Nanobody substitutions at an acidic site on toluene 4-monooxygenase protein C

A loop tryptophan set among glutamates and aspartates was the most distinctive residue of the site examined on the target, bacterial toluene 4-monooxygenase protein C. All structures were computed, and the changes in binding reflected a predictive model's assessment of each interface, not measurements.

Target sequence: MHEVTMNFQKVSTLDELWEGDMAEVEVDGHVIVLVRPEGGAPRAFQGICPHQDIPLAEGKFDGRVLMCRAHQWTFDANTGKGINPGGCRLAEYAVKVDGDDILIAVEGVEPLFANC

Starting nanobody sequence: EVQLVESGGGVVQPGGSLRLSCAASGFTFSNYRMEWVRQAPGKGPEWVSSIGSFLGYTLYADSVKGRFTISRDNSKNTLYLQMNSLRPEDTALYYCARGRNGFDGPGDYLFKYSSQGTLVTVSS

Residues were numbered sequentially along each chain, not by an antibody scheme. Each mutant was built from and compared with the best design so far, termed the reference. All substitutions were in the binder.

(1) Y57T and K112R replaced a tyrosine lying against target Glu58 and a lysine against target Trp18. With these swapped in, the nanobody ended up a stronger predicted binder and became the reference. Both positions kept their packing, while Thr57 added a hydrogen bond to target Glu58 and Arg112 a salt bridge to target Asp21. Either pairing with a carboxylate could have accounted for the gain.

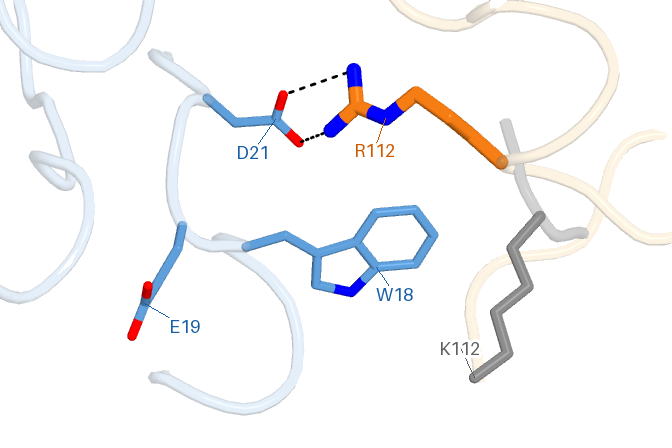
K112R beside target Trp18, Glu19 and Asp21, with the old side chain gray, the new one orange and target residues blue. Throughout, dashed lines are the polar contacts of just the one model drawn; the text counts only contacts that most of the models share.

(2) Y32H, F54L and F111W altered three aromatic residues. Tyr32 had contacted target Glu16 and Ala23, Phe54 had contacted target Glu24 and Val31, and Phe111 had no consistent partner. Modeling suggested that the binder gained affinity, and all three were carried forward. His32 exchanged Glu16 for a hydrogen bond to the target Met22 backbone, Leu54 kept its predecessor's contacts, and Trp111 remained unengaged. The contacts did not reveal which substitution helped.

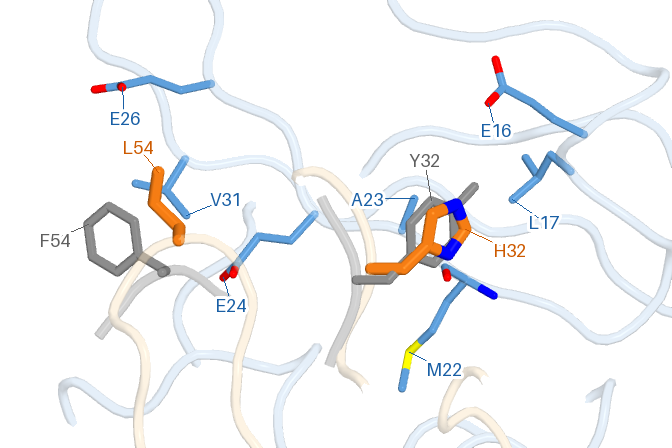
Y32H and F54L with target Glu16, Met22, Ala23, Glu24 and Val31.

(3) S53E, L54I and L59F changed a serine hydrogen-bonded to target Glu24, a leucine against target Glu24 and Val31, and a leucine grazing target Arg69. This mutant was predicted to be a far worse binder than the reference and could not be placed reliably on the target. Repulsion between the new glutamate and target Glu24 was a plausible cause, although it was not tested alone.

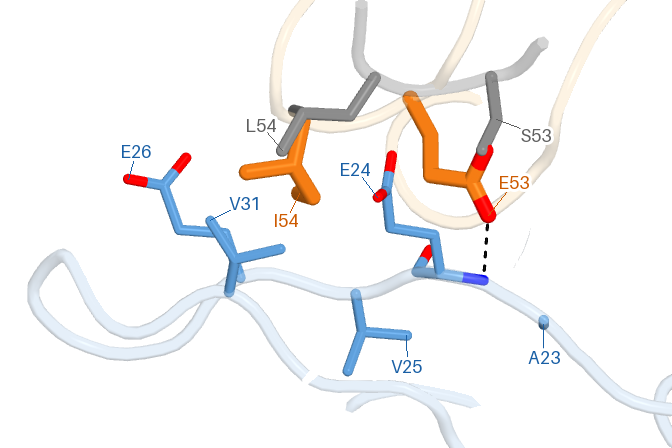
S53E and L54I with target Glu24, Val25, Glu26 and Val31.

(4) L54F, L55G, G102A and L110S were combined. Leu54 had rested on target Glu24 and Val31 and Leu55 on target Pro55, while Gly102 had just reached target Lys60 and Leu110 had no regular contact. The swaps left a far weaker predicted binder, with no dependable binding geometry. Losing the nonpolar contact with Pro55, or restricting the backbone at binder position 102, may have contributed.

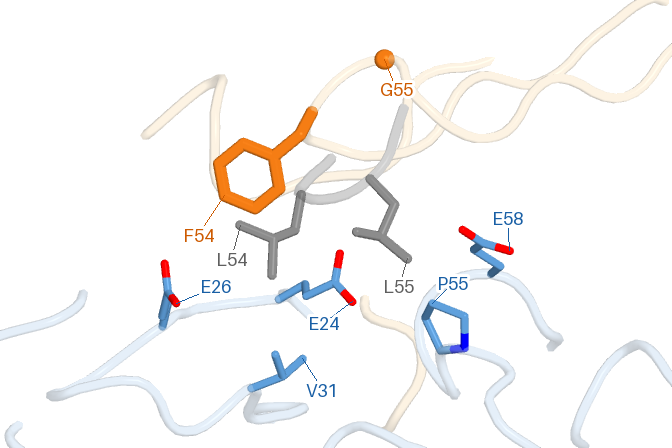
L54F and L55G, superposed on the earlier pose, with target Glu24, Val31 and Pro55.

(5) H32Y replaced the histidine that bonded to the target Met22 backbone and touched target Ala23. Upon this substitution, the modeled binder gained affinity and became the reference. Tyr32 hydrogen-bonded to target Glu16 and packed against target Glu16, Leu17 and Ala23, probably because its longer side chain brought a hydroxyl within reach of the carboxylate. The gain in mutant 2 therefore likely came from F54L, F111W or both.

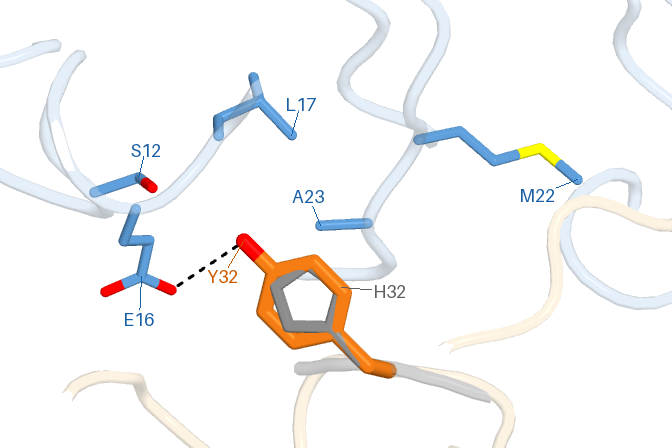
H32Y with target Glu16, Leu17, Met22 and Ala23.

(6) R112Y and Y113S changed two residues packed against target Trp18. Arg112 had also bonded to the target Glu19 backbone and paired with target Asp21. The mutant was computed to be a much poorer binder than the reference. Tyr112 kept only the tryptophan contact, and Ser113 made no lasting contact. One aromatic ring apparently could not replace a cation and a ring together.

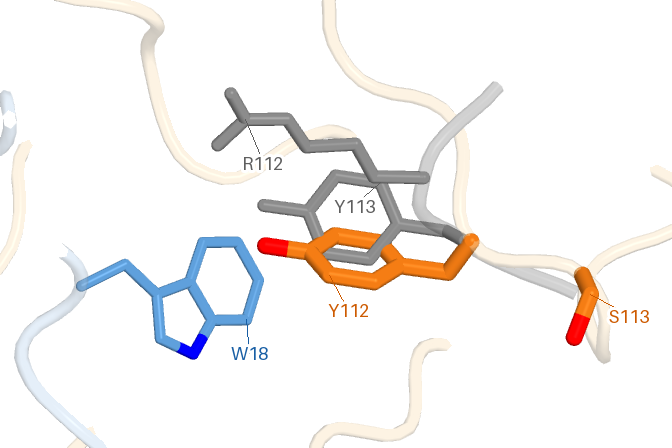
R112Y and Y113S with target Trp18, the earlier binder superposed on the new pose.

(7) F27I, N31S, Y32N and R33M altered the first binding loop. Phe27 and Tyr32 had engaged target Glu16, Asn31 target Glu24 and Val25, and Arg33 the target backbone from Ala57 to Gly59. With these swapped in, predicted binding ended up far weaker, and no reliable complex emerged. Removing both rings beside Glu16 may have been costly, but the four effects could not be separated.

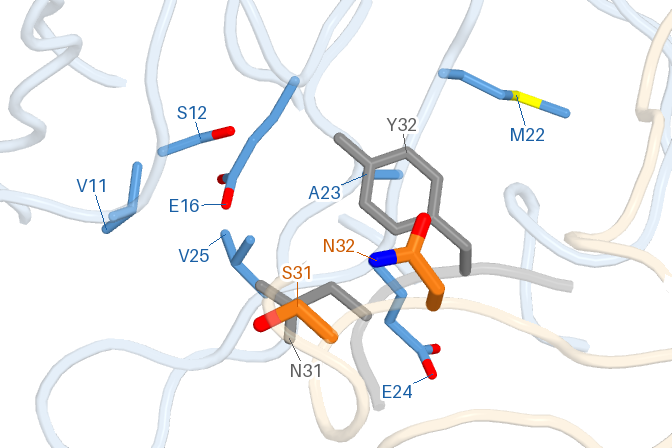
N31S and Y32N with target Glu16, Ala23, Glu24 and Val25.

(8) Y32H, R33A, L54F and L55G affected residues that contacted, respectively, the target's Glu16 region, Ala57 to Gly59 backbone, Glu24 and Val31, and Pro55. Modeling indicated a large loss of affinity and left the binder's placement uncertain. Histidine had already fared worse than tyrosine at position 32, and truncating two other contacting side chains probably compounded the loss.

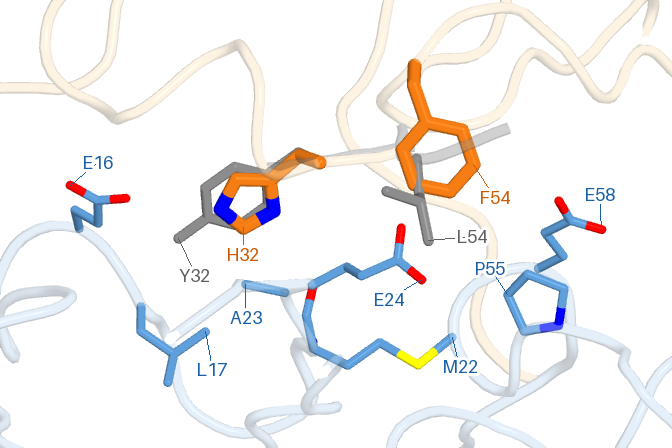
Y32H and L54F, superposed on the earlier pose, with target Glu16, Ala23, Glu24 and Pro55.

(9) F27L, L54F, T57Y and F103N were made together. Phe27 had touched target Glu16, Leu54 target Glu24 and Val31, Thr57 target Glu58, and Phe103 target Lys60 and Asp62. The mutant was a far worse predicted binder than the reference, without a well-defined orientation. Loss of aromatic packing at positions 27 and 103, or of the threonine's hydrogen bond, may have been responsible.

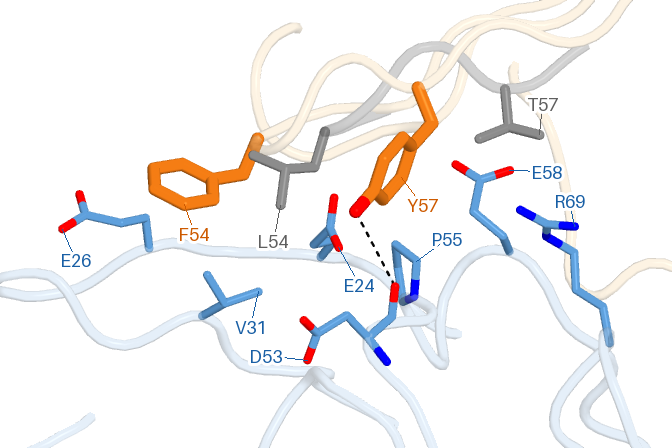
L54F and T57Y with target Glu24, Val31, Glu58 and Arg69.

(10) L54F alone replaced the leucine lying against target Glu24 and Val31. After this swap, the nanobody ended up a weaker binder in the prediction. Phe54 kept the packing and backbone hydrogen bond with Glu24 but touched target Val25 and Glu26 instead of Val31. Leucine perhaps fitted these strands better in this background.

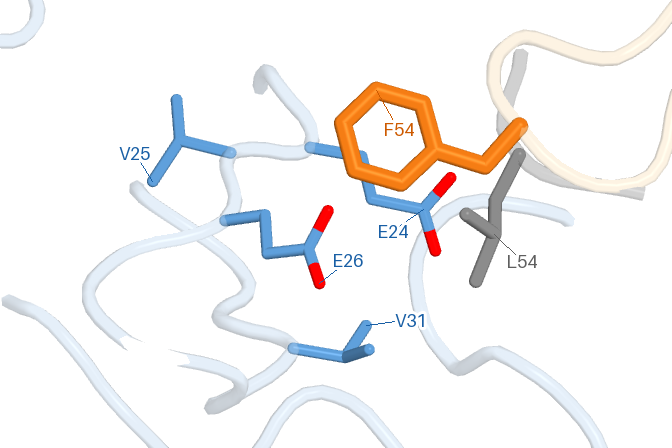
L54F with target Glu24, Val25, Glu26 and Val31.

(11) S30R, R33L, L54F and N101R were combined. Ser30 had lacked a stable partner, Arg33 had bonded to the target backbone from Ala57 to Gly59, Leu54 had touched target Glu24 and Val31, and Asn101 target Lys60. Modeling suggested a gain in affinity, and this mutant became the reference. Arg30 stayed unengaged, Leu33 lay against target Glu58, and Phe54 spanned target Glu24 to Glu26. Arg101 touched target Gly20 and formed a salt bridge with target Glu38. Because L54F alone had been unfavorable, the benefit probably arose among the other three, perhaps from better placement of positive charge.

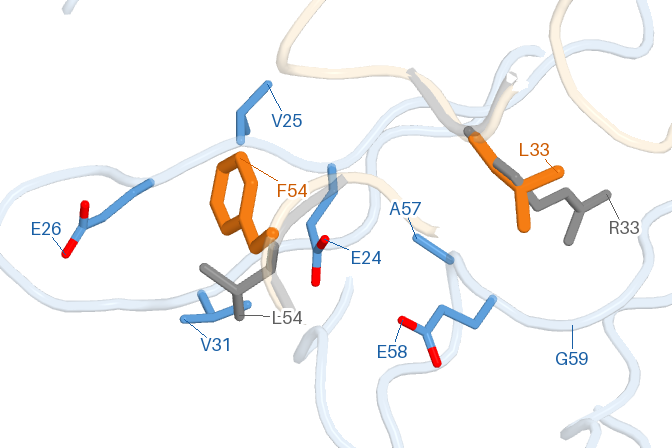
R33L and L54F with target Glu24, Val25, Glu26 and Glu58.

(12) F27Y added a hydroxyl to the ring resting on target Glu16. The mutant was predicted to be about as good a binder as the reference, which was retained. Tyr27 made the same contact, suggesting that the ring supplied the interaction and the hydroxyl added little.

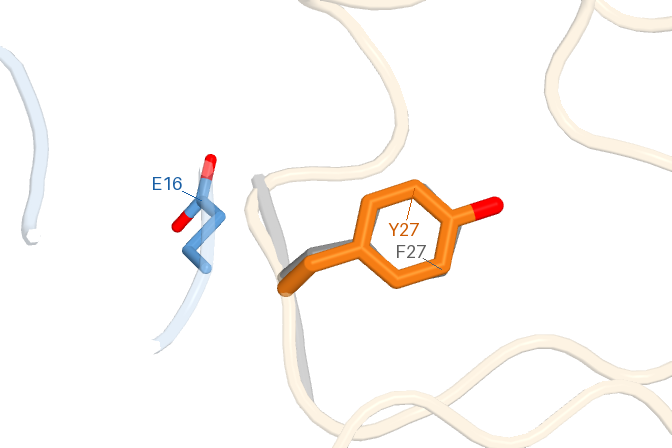
F27Y with target Glu16.

(13) R100K, R101W and F103Y altered the third binding loop. Arg100 had lain against the like-charged target Lys60, Arg101 had engaged target Gly20 and Glu38, and Phe103 had covered target Lys60, Asp62, Val65 and Met67. With these swapped in, predicted binding ended up much like that of the reference, which stood. Lys100 bonded to the Gly20 backbone, Trp101 rested on Lys60, and Tyr103 only grazed Asp62. Relief of charge repulsion may have offset the lost salt bridge and packing.

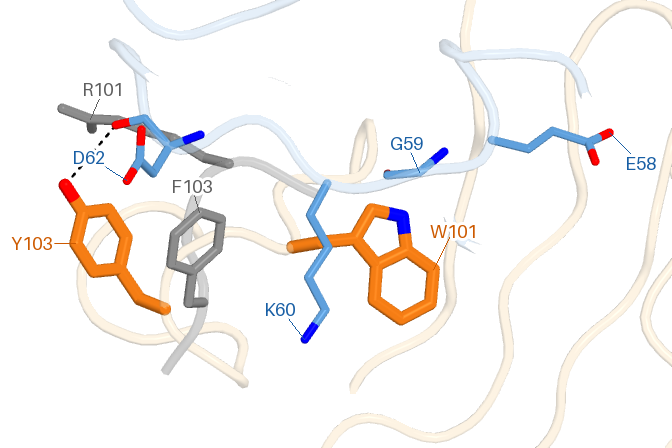
R101W and F103Y with target Lys60 and Asp62, the earlier binder superposed on the new pose.

(14) F27R and R100L replaced the ring against target Glu16 and the arginine beside target Lys60. Upon these substitutions, the modeled binder lost affinity. Leu100 still touched Lys60, but Arg27 met Glu16 only through a backbone hydrogen bond, and binder Tyr32 lost its hold on that glutamate. Disruption around Glu16 probably outweighed any benefit from removing the like-charge pair.

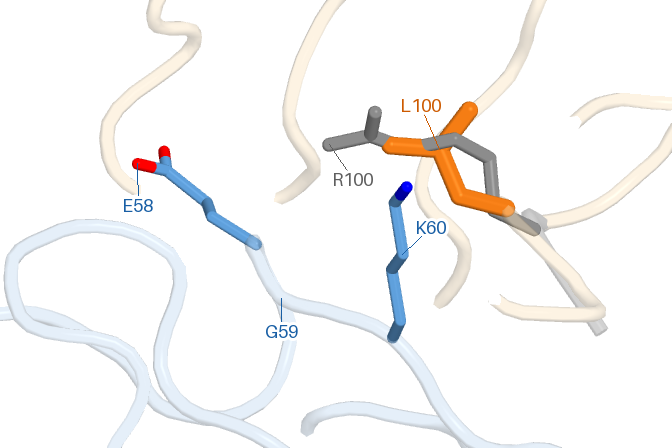
R100L with target Glu58, Gly59 and Lys60.

(15) L33A, S53G and W111F changed a leucine against target Glu58, a serine bonded to target Glu24, and a tryptophan without a persistent contact. The mutant was predicted to be a far worse binder than the reference. Ala33 no longer engaged the target, and Gly53 scarcely reached Glu24. These truncations were the likeliest causes, although an indirect role for Trp111 remained possible.

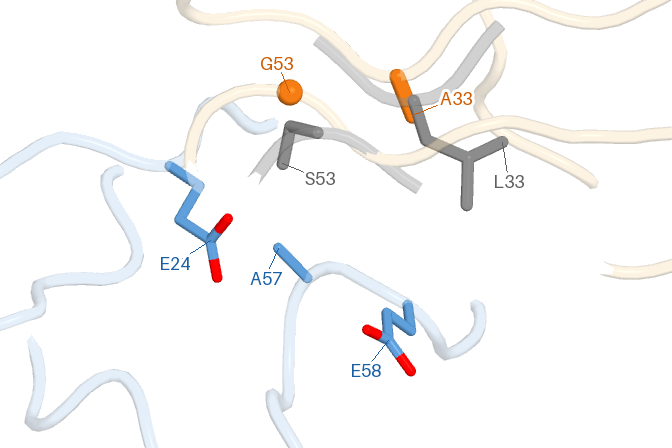
L33A and S53G with target Glu24, Ala57 and Glu58.

(16) L55I exchanged the leucine on target Pro55 for its isomer. The swap produced a weaker predicted binder. Ile55 still touched the proline, while binder Arg101 lost target Gly20 and Glu38. Branching nearer the backbone may have shifted the fit, but the local contacts did not explain the result.

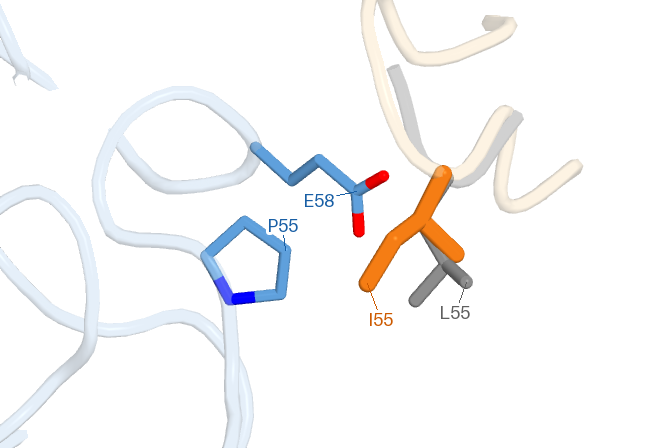
L55I with target Pro55 and Glu58.

Mutant 11 was the best design overall, with a confidently modeled interface and far better predicted binding than the start. It carried S30R, R33L, Y57T, N101R, F111W and K112R.

Final nanobody sequence: EVQLVESGGGVVQPGGSLRLSCAASGFTFRNYLMEWVRQAPGKGPEWVSSIGSFLGTTLYADSVKGRFTISRDNSKNTLYLQMNSLRPEDTALYYCARGRRGFDGPGDYLWRYSSQGTLVTVSS

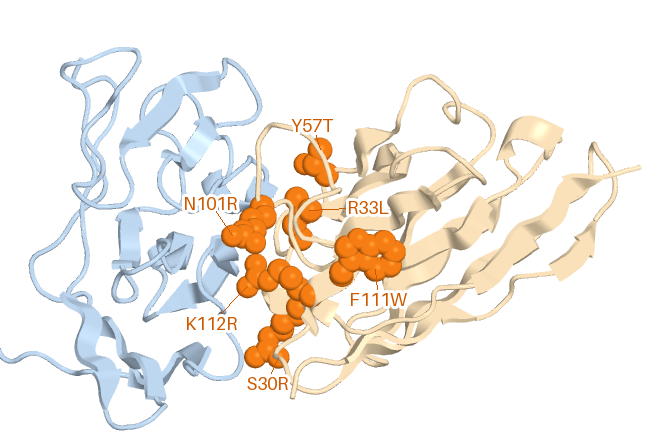
The final complex, with the target pale blue, the binder pale orange and side chains differing from the start as orange spheres.

Taken together, the predictions favored a binder that met this acidic surface with aromatic rings, hydroxyls and selected cations. Around target Glu16, they favored phenylalanine or tyrosine at binder position 27 and tyrosine over histidine at 32, alongside hydrogen bonds from Thr28. Binder Arg112 and Tyr113 covered target Trp18, while Arg98 and Arg112 paired with target Asp21. Target Glu24 was held by the backbone of binder Asn31 and the hydroxyl of Ser53, and target Glu58 by binder Thr57 and Leu33.

Among nonpolar contacts, leucine was preferred to isoleucine at binder position 55, against target Pro55. Leucine also surpassed phenylalanine at 54 in the only isolated comparison, although the best design carried phenylalanine. Binder positions 100, 101 and 103 tolerated one joint change, so the salt bridge to target Glu38 appeared replaceable. The predictions disfavored mutants that placed an acid beside target Glu24, removed the rings around target Glu16, replaced the binder's Arg112 and Tyr113 pair, or cut binder positions 33, 53 or 55 back to alanine or glycine, though this evidence came from combined substitutions.